The binder covered a largely helical surface of a Paracoccaceae response regulator, where exposed hydrophobic side chains lay beside several acidic residues and a proline-containing loop. All structures were generated by a model, and the effects on binding were computed from them rather than measured.

Target sequence: MKILVVEDNAIIGYDLVAMLEDWGYVAKGPLPSNEEALAEIAAFVPDAVILDIQLKGGVLSDPVADDLTRRGIPFLCLTGFDSDLYDQMPAFADVPHLEKPMGNEALRNAIQALLGSRCTCTAA

Starting design, a 71-residue minibinder: SRYLSAEEIDLLFRQFDENFDEYYNYYVRRRALNSGMSRDDIRRMLRNMSREEAIRFILRDLFGRRLFKNQ

The two are predicted to dock like this:
Amino acid sequence: MKILVVEDNAIIGYDLVAMLEDWGYVAKGPLPSNEEALAEIAAFVPDAVILDIQLKGGVLSDPVADDLTRRGIPFLCLTGFDSDLYDQMPAFADVPHLEKPMGNEALRNAIQALLGSRCTCTAA
Amino acid sequence: SRYLSAEEIDLLFRQFDENFDEYYNYYVRRRALNSGMSRDDIRRMLRNMSREEAIRFILRDLFGRRLFKNQ
């Protein structure tokens, strides 16, 4: 399972990638901008994305969220203390949210649920 | 798992030093969530360190297996 991390904070981004790799996922990132994220989604074709709502300079990641929705790629959103103002935007409203920092088990469970949601066990 | 490059390690140090309070508080909260220590106990442990010692300790705790190939 391939996971892409979109996060402009290097400490948080590398921490997330390290946890994902420890759990056996193929992880890429952290990607700090909408432009880099959109290019990598096309190239890497991730199975899921961990998407920070707010990127460098207060720029919102709704272009990435909209692209993921259009492609049918599941994602969860990360919120900081400040980003709860934006979590009701249509691009972000109907996906799982986690507040940073999150516990290891909470993140692991959220990712497993996210990947399970793409597996429609009734697809026979 | 891959090892972090010297360039990546330098980036992490620089960003931590530039945003010390933010990443210090991130680590304290993250460690409290994943251990039996309170936030206050973790802060008390770190208070005995210089700024540089604290940054090194935290990066080692977060990324330890990825730092040591070229240390």

Each step made substitutions in the best binder so far, called the working design.

The first step put phenylalanine in place of Arg30 and methionine in place of Leu62. Arg30 had formed a salt bridge with target Asp15, touched Met19 and hydrogen-bonded to Asn104; Leu62 had grazed target Ile11 and Asp15. Predicted binding with the pair held, and neither was kept. Phe30 met only target Pro101, while Met62 settled against target Ile11 and Asp15, perhaps offsetting the lost polar contacts.

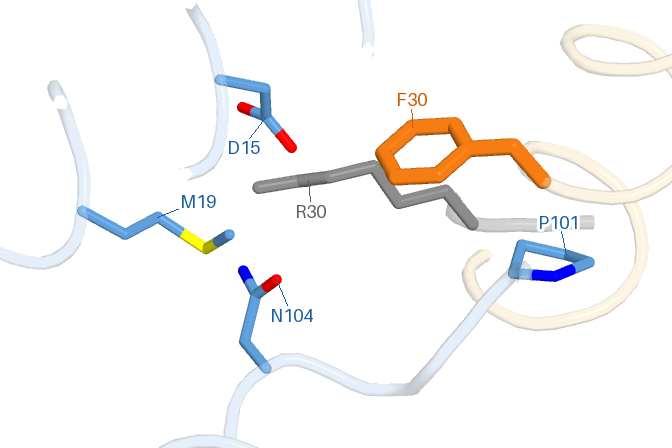
Phenylalanine (orange) in place of Arg30 (gray), with target Asp15, Met19, Pro101 and Asn104 (blue). The close-ups each come from a single predicted structure, whose polar contacts are dashed; some don't hold up in repeat predictions, and the text doesn't count them.

Next came arginine in place of Glu8, which hydrogen-bonded to target Tyr14, and serine in place of Asn34, which bonded to the backbone and side chain of target Asn104. The main finding was a weaker predicted interaction. Arg8 preserved the Tyr14 contacts, but Ser34, probably too short, lost hold of the target.

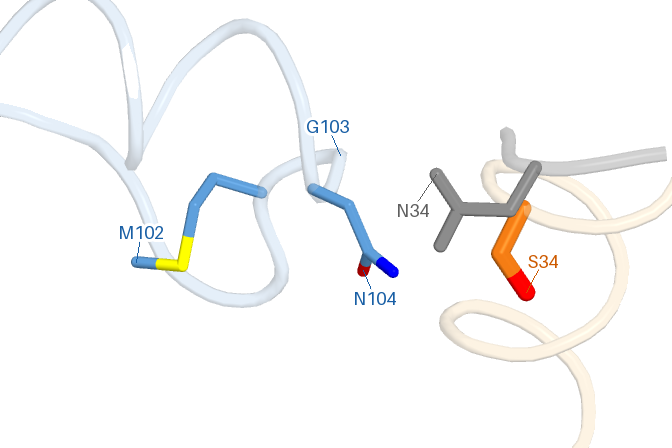
Serine in place of Asn34, with target Met102, Gly103 and Asn104.

Tyrosine in place of Ser1 accompanied phenylalanine in place of Leu33. Ser1 had skimmed target Glu21 and Asp22, and Leu33 had rested on target Pro101, Met102 and Gly103. When these entered the working design, modelled binding declined. Tyr1 remained peripheral and Phe33 lost the proline contact, suggesting that a rigid ring fitted this loop less well.

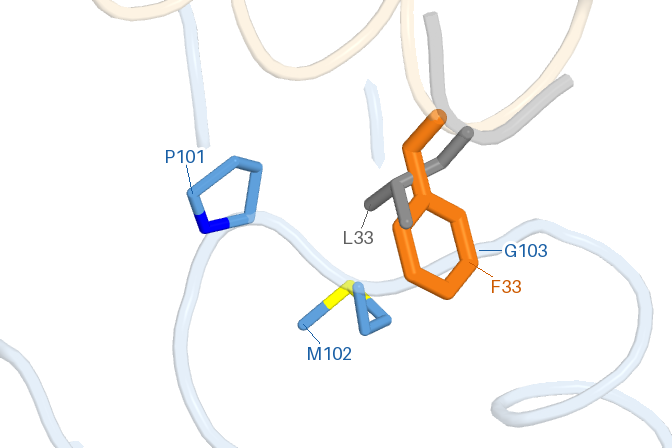
Phenylalanine in place of Leu33, with target Pro101, Met102 and Gly103.

Glutamate in place of Leu12, which covered target Ala10, Ile11 and Tyr14, was paired with arginine in place of Leu33, which lay on the target loop. According to the model, binding decreased sharply. The binder could not be placed reliably, so its new contacts were unknown. Charges at two nonpolar contact sites were plausibly costly to bury.

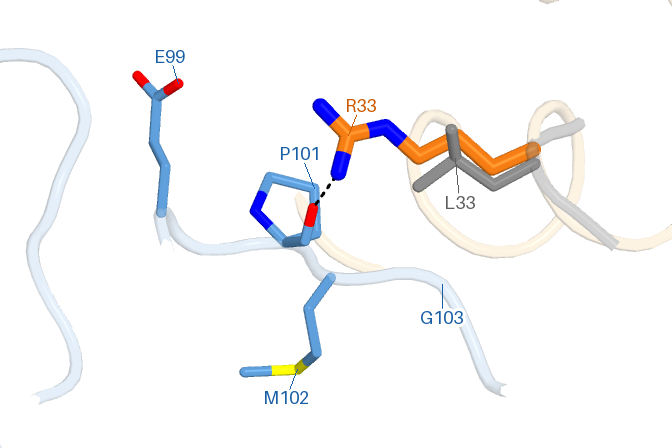
Arginine in place of Leu33, with target Glu99, Pro101, Met102 and Gly103.

Tyrosine in place of Glu8 and histidine in place of Leu12 altered two residues that leaned on target Tyr14. The pair greatly weakened predicted binding. Again no dependable arrangement emerged, although polar histidine may have been a poor match for the hydrophobic patch under the leucine.

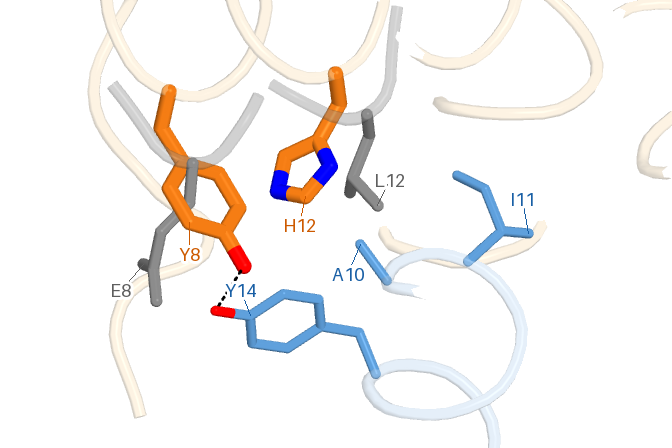
Histidine in place of Leu12 and tyrosine in place of Glu8, with target Ala10, Ile11 and Tyr14.

Asparagine in place of Glu8, a partner of target Tyr14, came with tyrosine in place of Arg29, which touched target Pro101. The step was classed as neutral for predicted affinity and was not retained. Asn8 only brushed Tyr14, and Tyr29 kept the proline contact while binder Leu33 lost it. The Glu8 hydrogen bond appeared dispensable.

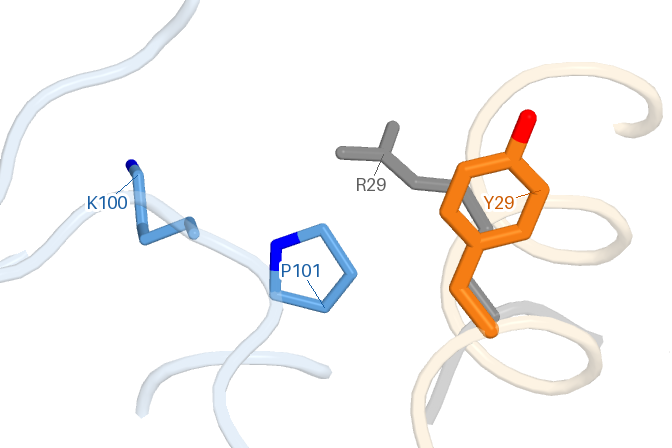
Tyrosine in place of Arg29, with target Lys100 and Pro101.

The following step put asparagine in place of Tyr23, which engaged target Asn9 and Ile11, and tyrosine in place of Phe63, which lay against target Tyr14 and Asp15. Predicted binding with these substitutions improved greatly, and both were carried forward. Asn23 still hydrogen-bonded to target Asn9 and touched Ile11, while Tyr63 added a bond to the backbone of target Ile11. Either the more compact side chain or the added bond could have helped.

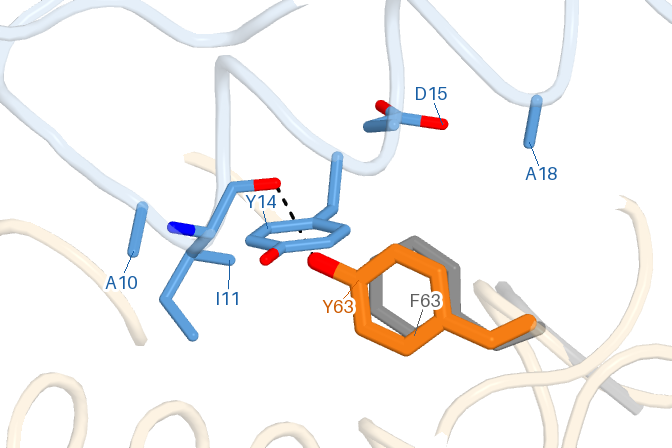
Tyrosine in place of Phe63, with target Ile11, Tyr14 and Asp15.

Lysine in place of Arg30, the salt-bridge partner of target Asp15, was combined with phenylalanine in place of Tyr63, which bonded to the target backbone. The key result was a stronger predicted interaction, and this became the working design. Lys30 reproduced the arginine's contacts, Phe63 gave up the backbone bond, and binder Glu22 regained a hydrogen bond to target Asn9. The contacts did not clearly explain the gain, but the hydroxyl seemed unnecessary, hinting that Asn23 had mattered in the preceding step.

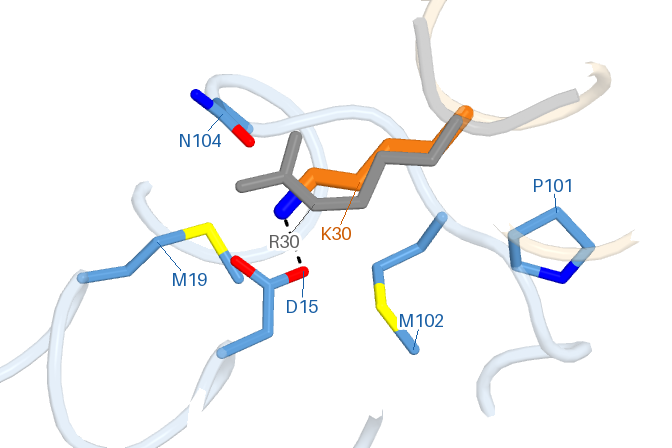
Lysine in place of Arg30, with target Asp15, Met19 and Asn104.

Phenylalanine in place of Leu12, on target Ala10, Ile11 and Tyr14, was tested with alanine in place of Glu22, bonded to target Asn9. When both were introduced, computed binding declined. Phe12 lost target Ala10, Ala22 made no lasting contact, and binder Glu8 left target Tyr14. Either the ring's bulk or the missing hydrogen bonds could have been responsible.

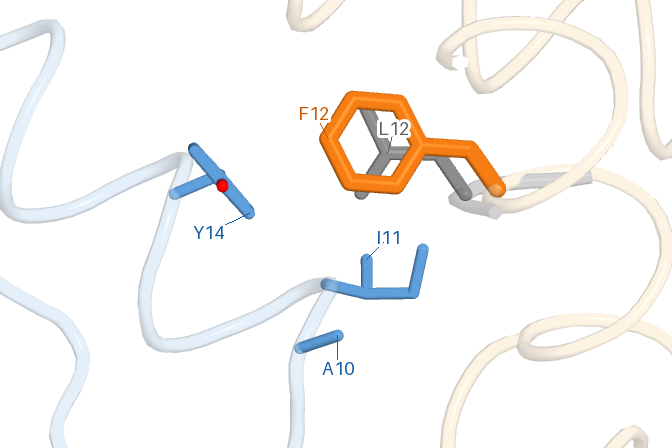
Phenylalanine in place of Leu12, with target Ala10, Ile11 and Tyr14.

Proline in place of Arg2, which grazed target Tyr14 and Glu21, accompanied threonine in place of Glu8, which bonded to that tyrosine. According to the model, binding was essentially unaffected, so the working design stood. Pro2 lay clear of the target, and Thr8 touched Tyr14 without a hydrogen bond, suggesting that neither lost contact counted for much.

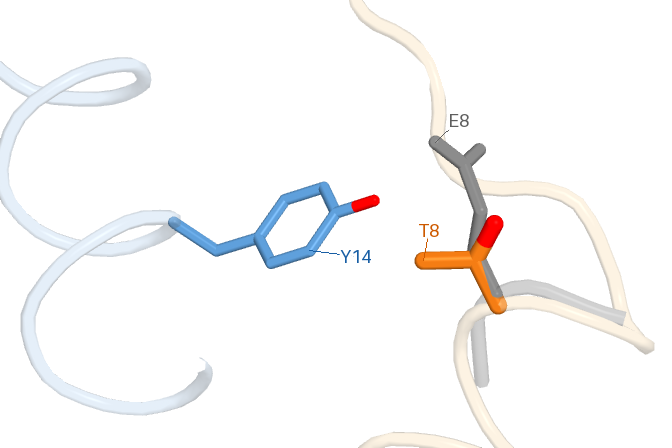
Threonine in place of Glu8, with target Tyr14.

Serine in place of Leu59 and valine in place of Leu62 changed residues in marginal contact with target Ile11 and, for Leu62, target Asp15. The substitutions severely weakened predicted binding. Ser59 stayed marginal, Val62 rested on Asp15, and binder Glu8 lost its hydrogen bond. These small shifts did not explain the loss; the leucines may have supported the binder's own core.

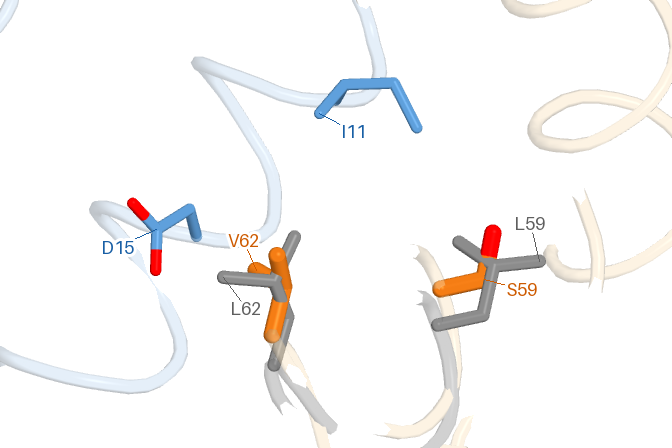
Valine in place of Leu62 and serine in place of Leu59, with target Ile11 and Asp15.

Glutamate in place of Gln15, which touched target Ala10, was paired with aspartate in place of Asn25, which lay outside the interface. The prediction was affinity-neutral, and neither was adopted. Glu15 kept the contact and Asp25 made none, so both new charges probably remained exposed to solvent.

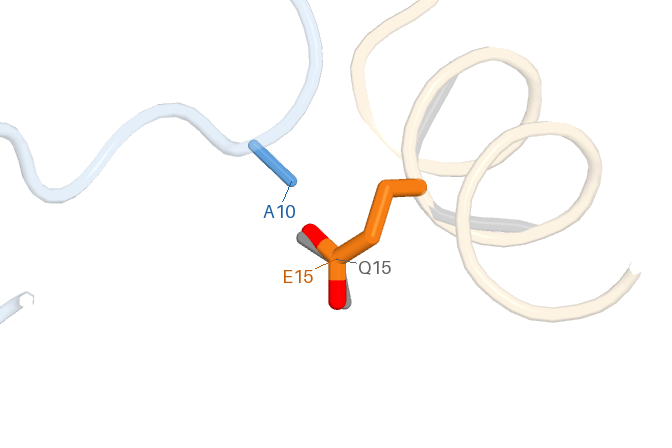
Glutamate in place of Gln15, with target Ala10.

Proline in place of Ser1 and aspartate in place of Glu8 replaced residues then hydrogen-bonded to target Asp22 and Tyr14, respectively. Modelled binding with the pair held, leaving the working design unchanged. Both bonds disappeared, but Pro1 and the backbone of binder Arg2 engaged target Glu21, possibly in compensation.

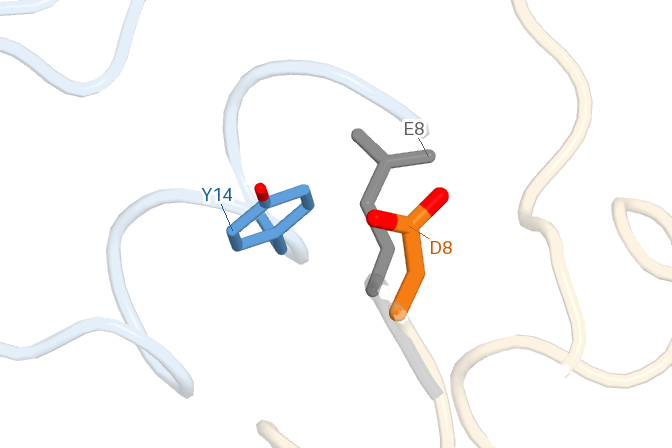
Aspartate in place of Glu8, with target Tyr14.

Arginine in place of Ser1 and histidine in place of Arg65 changed two partners of target Asp22. The main effect was a weaker predicted interaction. Arg1 scarcely reached that aspartate, and His65 offered a hydrogen bond where there had been a salt bridge. Mostly uncharged histidine probably complemented this acidic edge less well, although the lost serine bond may also have counted.

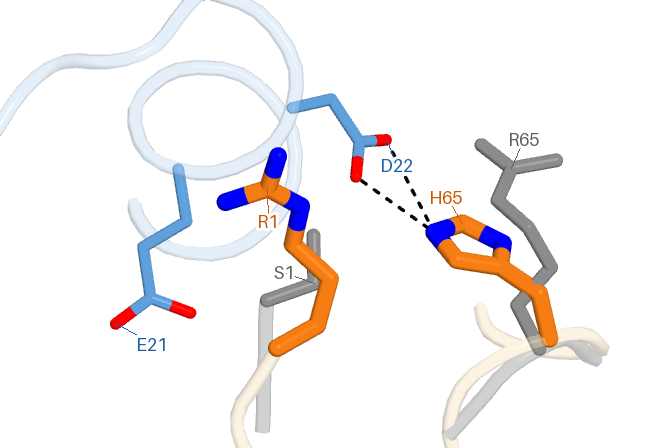
Arginine in place of Ser1 and histidine in place of Arg65, with target Glu21 and Asp22.

Tyrosine was then put in place of both Leu4, which lay against target Tyr14, and Leu11, which only brushed it. When the two entered the working design, predicted binding improved, and both were kept. Tyr4 maintained the Tyr14 contact as binder Glu8 withdrew, and Tyr11 took over target Ala10 from binder Leu12. The broader rings may have covered this patch better, though their contributions were not separated.

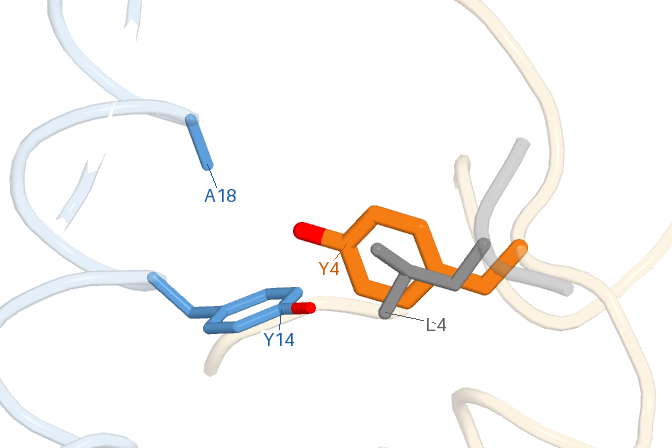
Tyrosine in place of Leu4, with target Tyr14 and Ala18.

Alanine in place of Tyr3, which had no persistent target partner, came with glutamate in place of Gln15, beside target Ala10. The model indicated about the same binding, and the pair was set aside. Ala3 stayed off the target and Glu15 still touched Ala10, consistent with two tolerant positions.

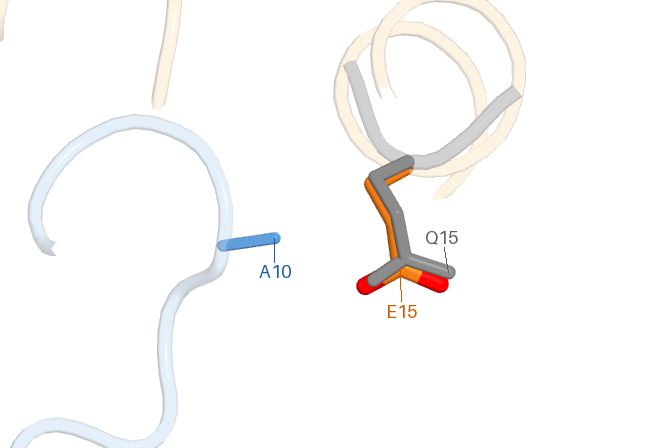
Glutamate in place of Gln15, with target Ala10.

Proline in place of Leu12, on target Ile11 and Tyr14, was combined with isoleucine in place of Leu33, which spanned target Pro101 to Gly103. The pair greatly weakened computed binding. Pro12 hardly reached target Ile11, Ile33 retained only target Pro101, and binder Tyr11 and Asn34 also lost packing. Proline probably distorted the first helix, and isoleucine's branching may have suited the loop poorly.

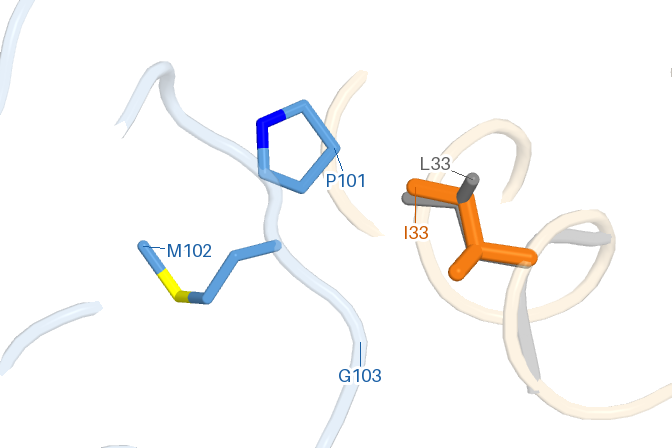
Isoleucine in place of Leu33, with target Pro101, Met102 and Gly103.

Threonine in place of Glu8, by now only grazing target Tyr14, accompanied leucine in place of Arg56, which did not engage the target. The step was rated neutral for predicted affinity and was not kept. Thr8 rested against Tyr14 and Leu56 made no contact, again suggesting that binder position 8 contributed little.

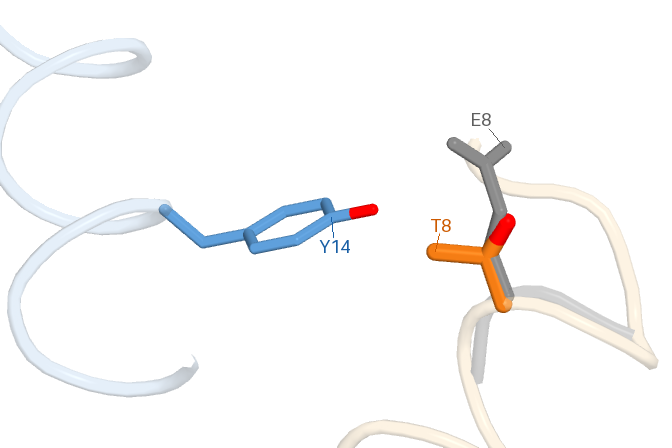
Threonine in place of Glu8, with target Tyr14.

Asparagine in place of Phe63 was tested with serine in place of Arg66. Phe63 had covered target Tyr14 and Asp15, while Arg66 had bonded to the backbone of target Ala18 and formed salt bridges with target Glu21 and Asp22. Predicted binding with the pair worsened. Asn63 and Ser66 only skimmed target Ala18 and Asp22, respectively, and were probably too small to replace the ring's packing and the arginine's reach and charge.

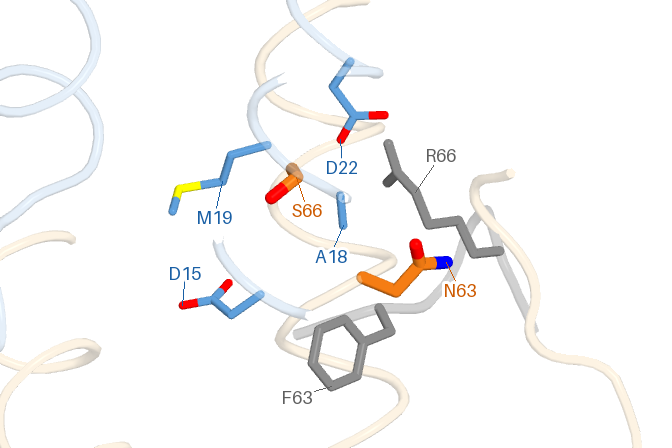
Serine in place of Arg66 and asparagine in place of Phe63, with the old binder overlaid on the new pose beside target Asp15, Ala18, Met19 and Asp22.

The best design overall carried tyrosine in place of Leu4 and Leu11, asparagine in place of Tyr23 and lysine in place of Arg30. It had a confidently modelled interface and was predicted to bind far better than the starting design.

Final design: SRYYSAEEIDYLFRQFDENFDENYNYYVRKRALNSGMSRDDIRRMLRNMSREEAIRFILRDLFGRRLFKNQ

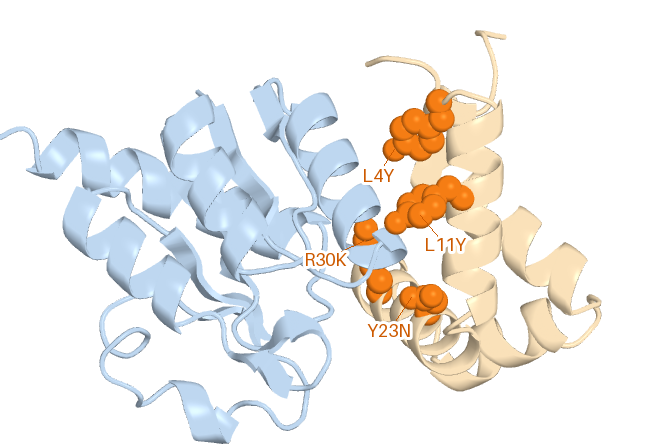
The final complex, with the target pale blue, the binder pale orange and side chains that differ from the start as orange spheres.

Overall, the predictions favored hydrophobic and aromatic cover for target Ala10, Ile11 and Tyr14, supplied by binder Tyr4, Tyr11, Leu12, Phe16 and Phe63, and a leucine at binder position 33 for the target loop from Pro101 to Gly103. Long cationic side chains suited the acidic surface, with binder Lys30 at target Asp15 and binder Arg66 at target Glu21 and Asp22. Hydrogen bonds completed the interface, from binder Glu22 and a compact Asn23 to target Asn9, from binder Tyr26 to target Asp15, and from binder Asn34 to target Asn104. Binder positions 8 and 15 tolerated some polar alternatives.

Because substitutions came in pairs, individual liabilities remained inferences. The predictions nevertheless favored keeping Leu12 and Leu33, avoiding smaller residues at the binder's Leu59 and Leu62 despite their slight target contact, and not shortening Asn34, Phe63, Arg65 or Arg66.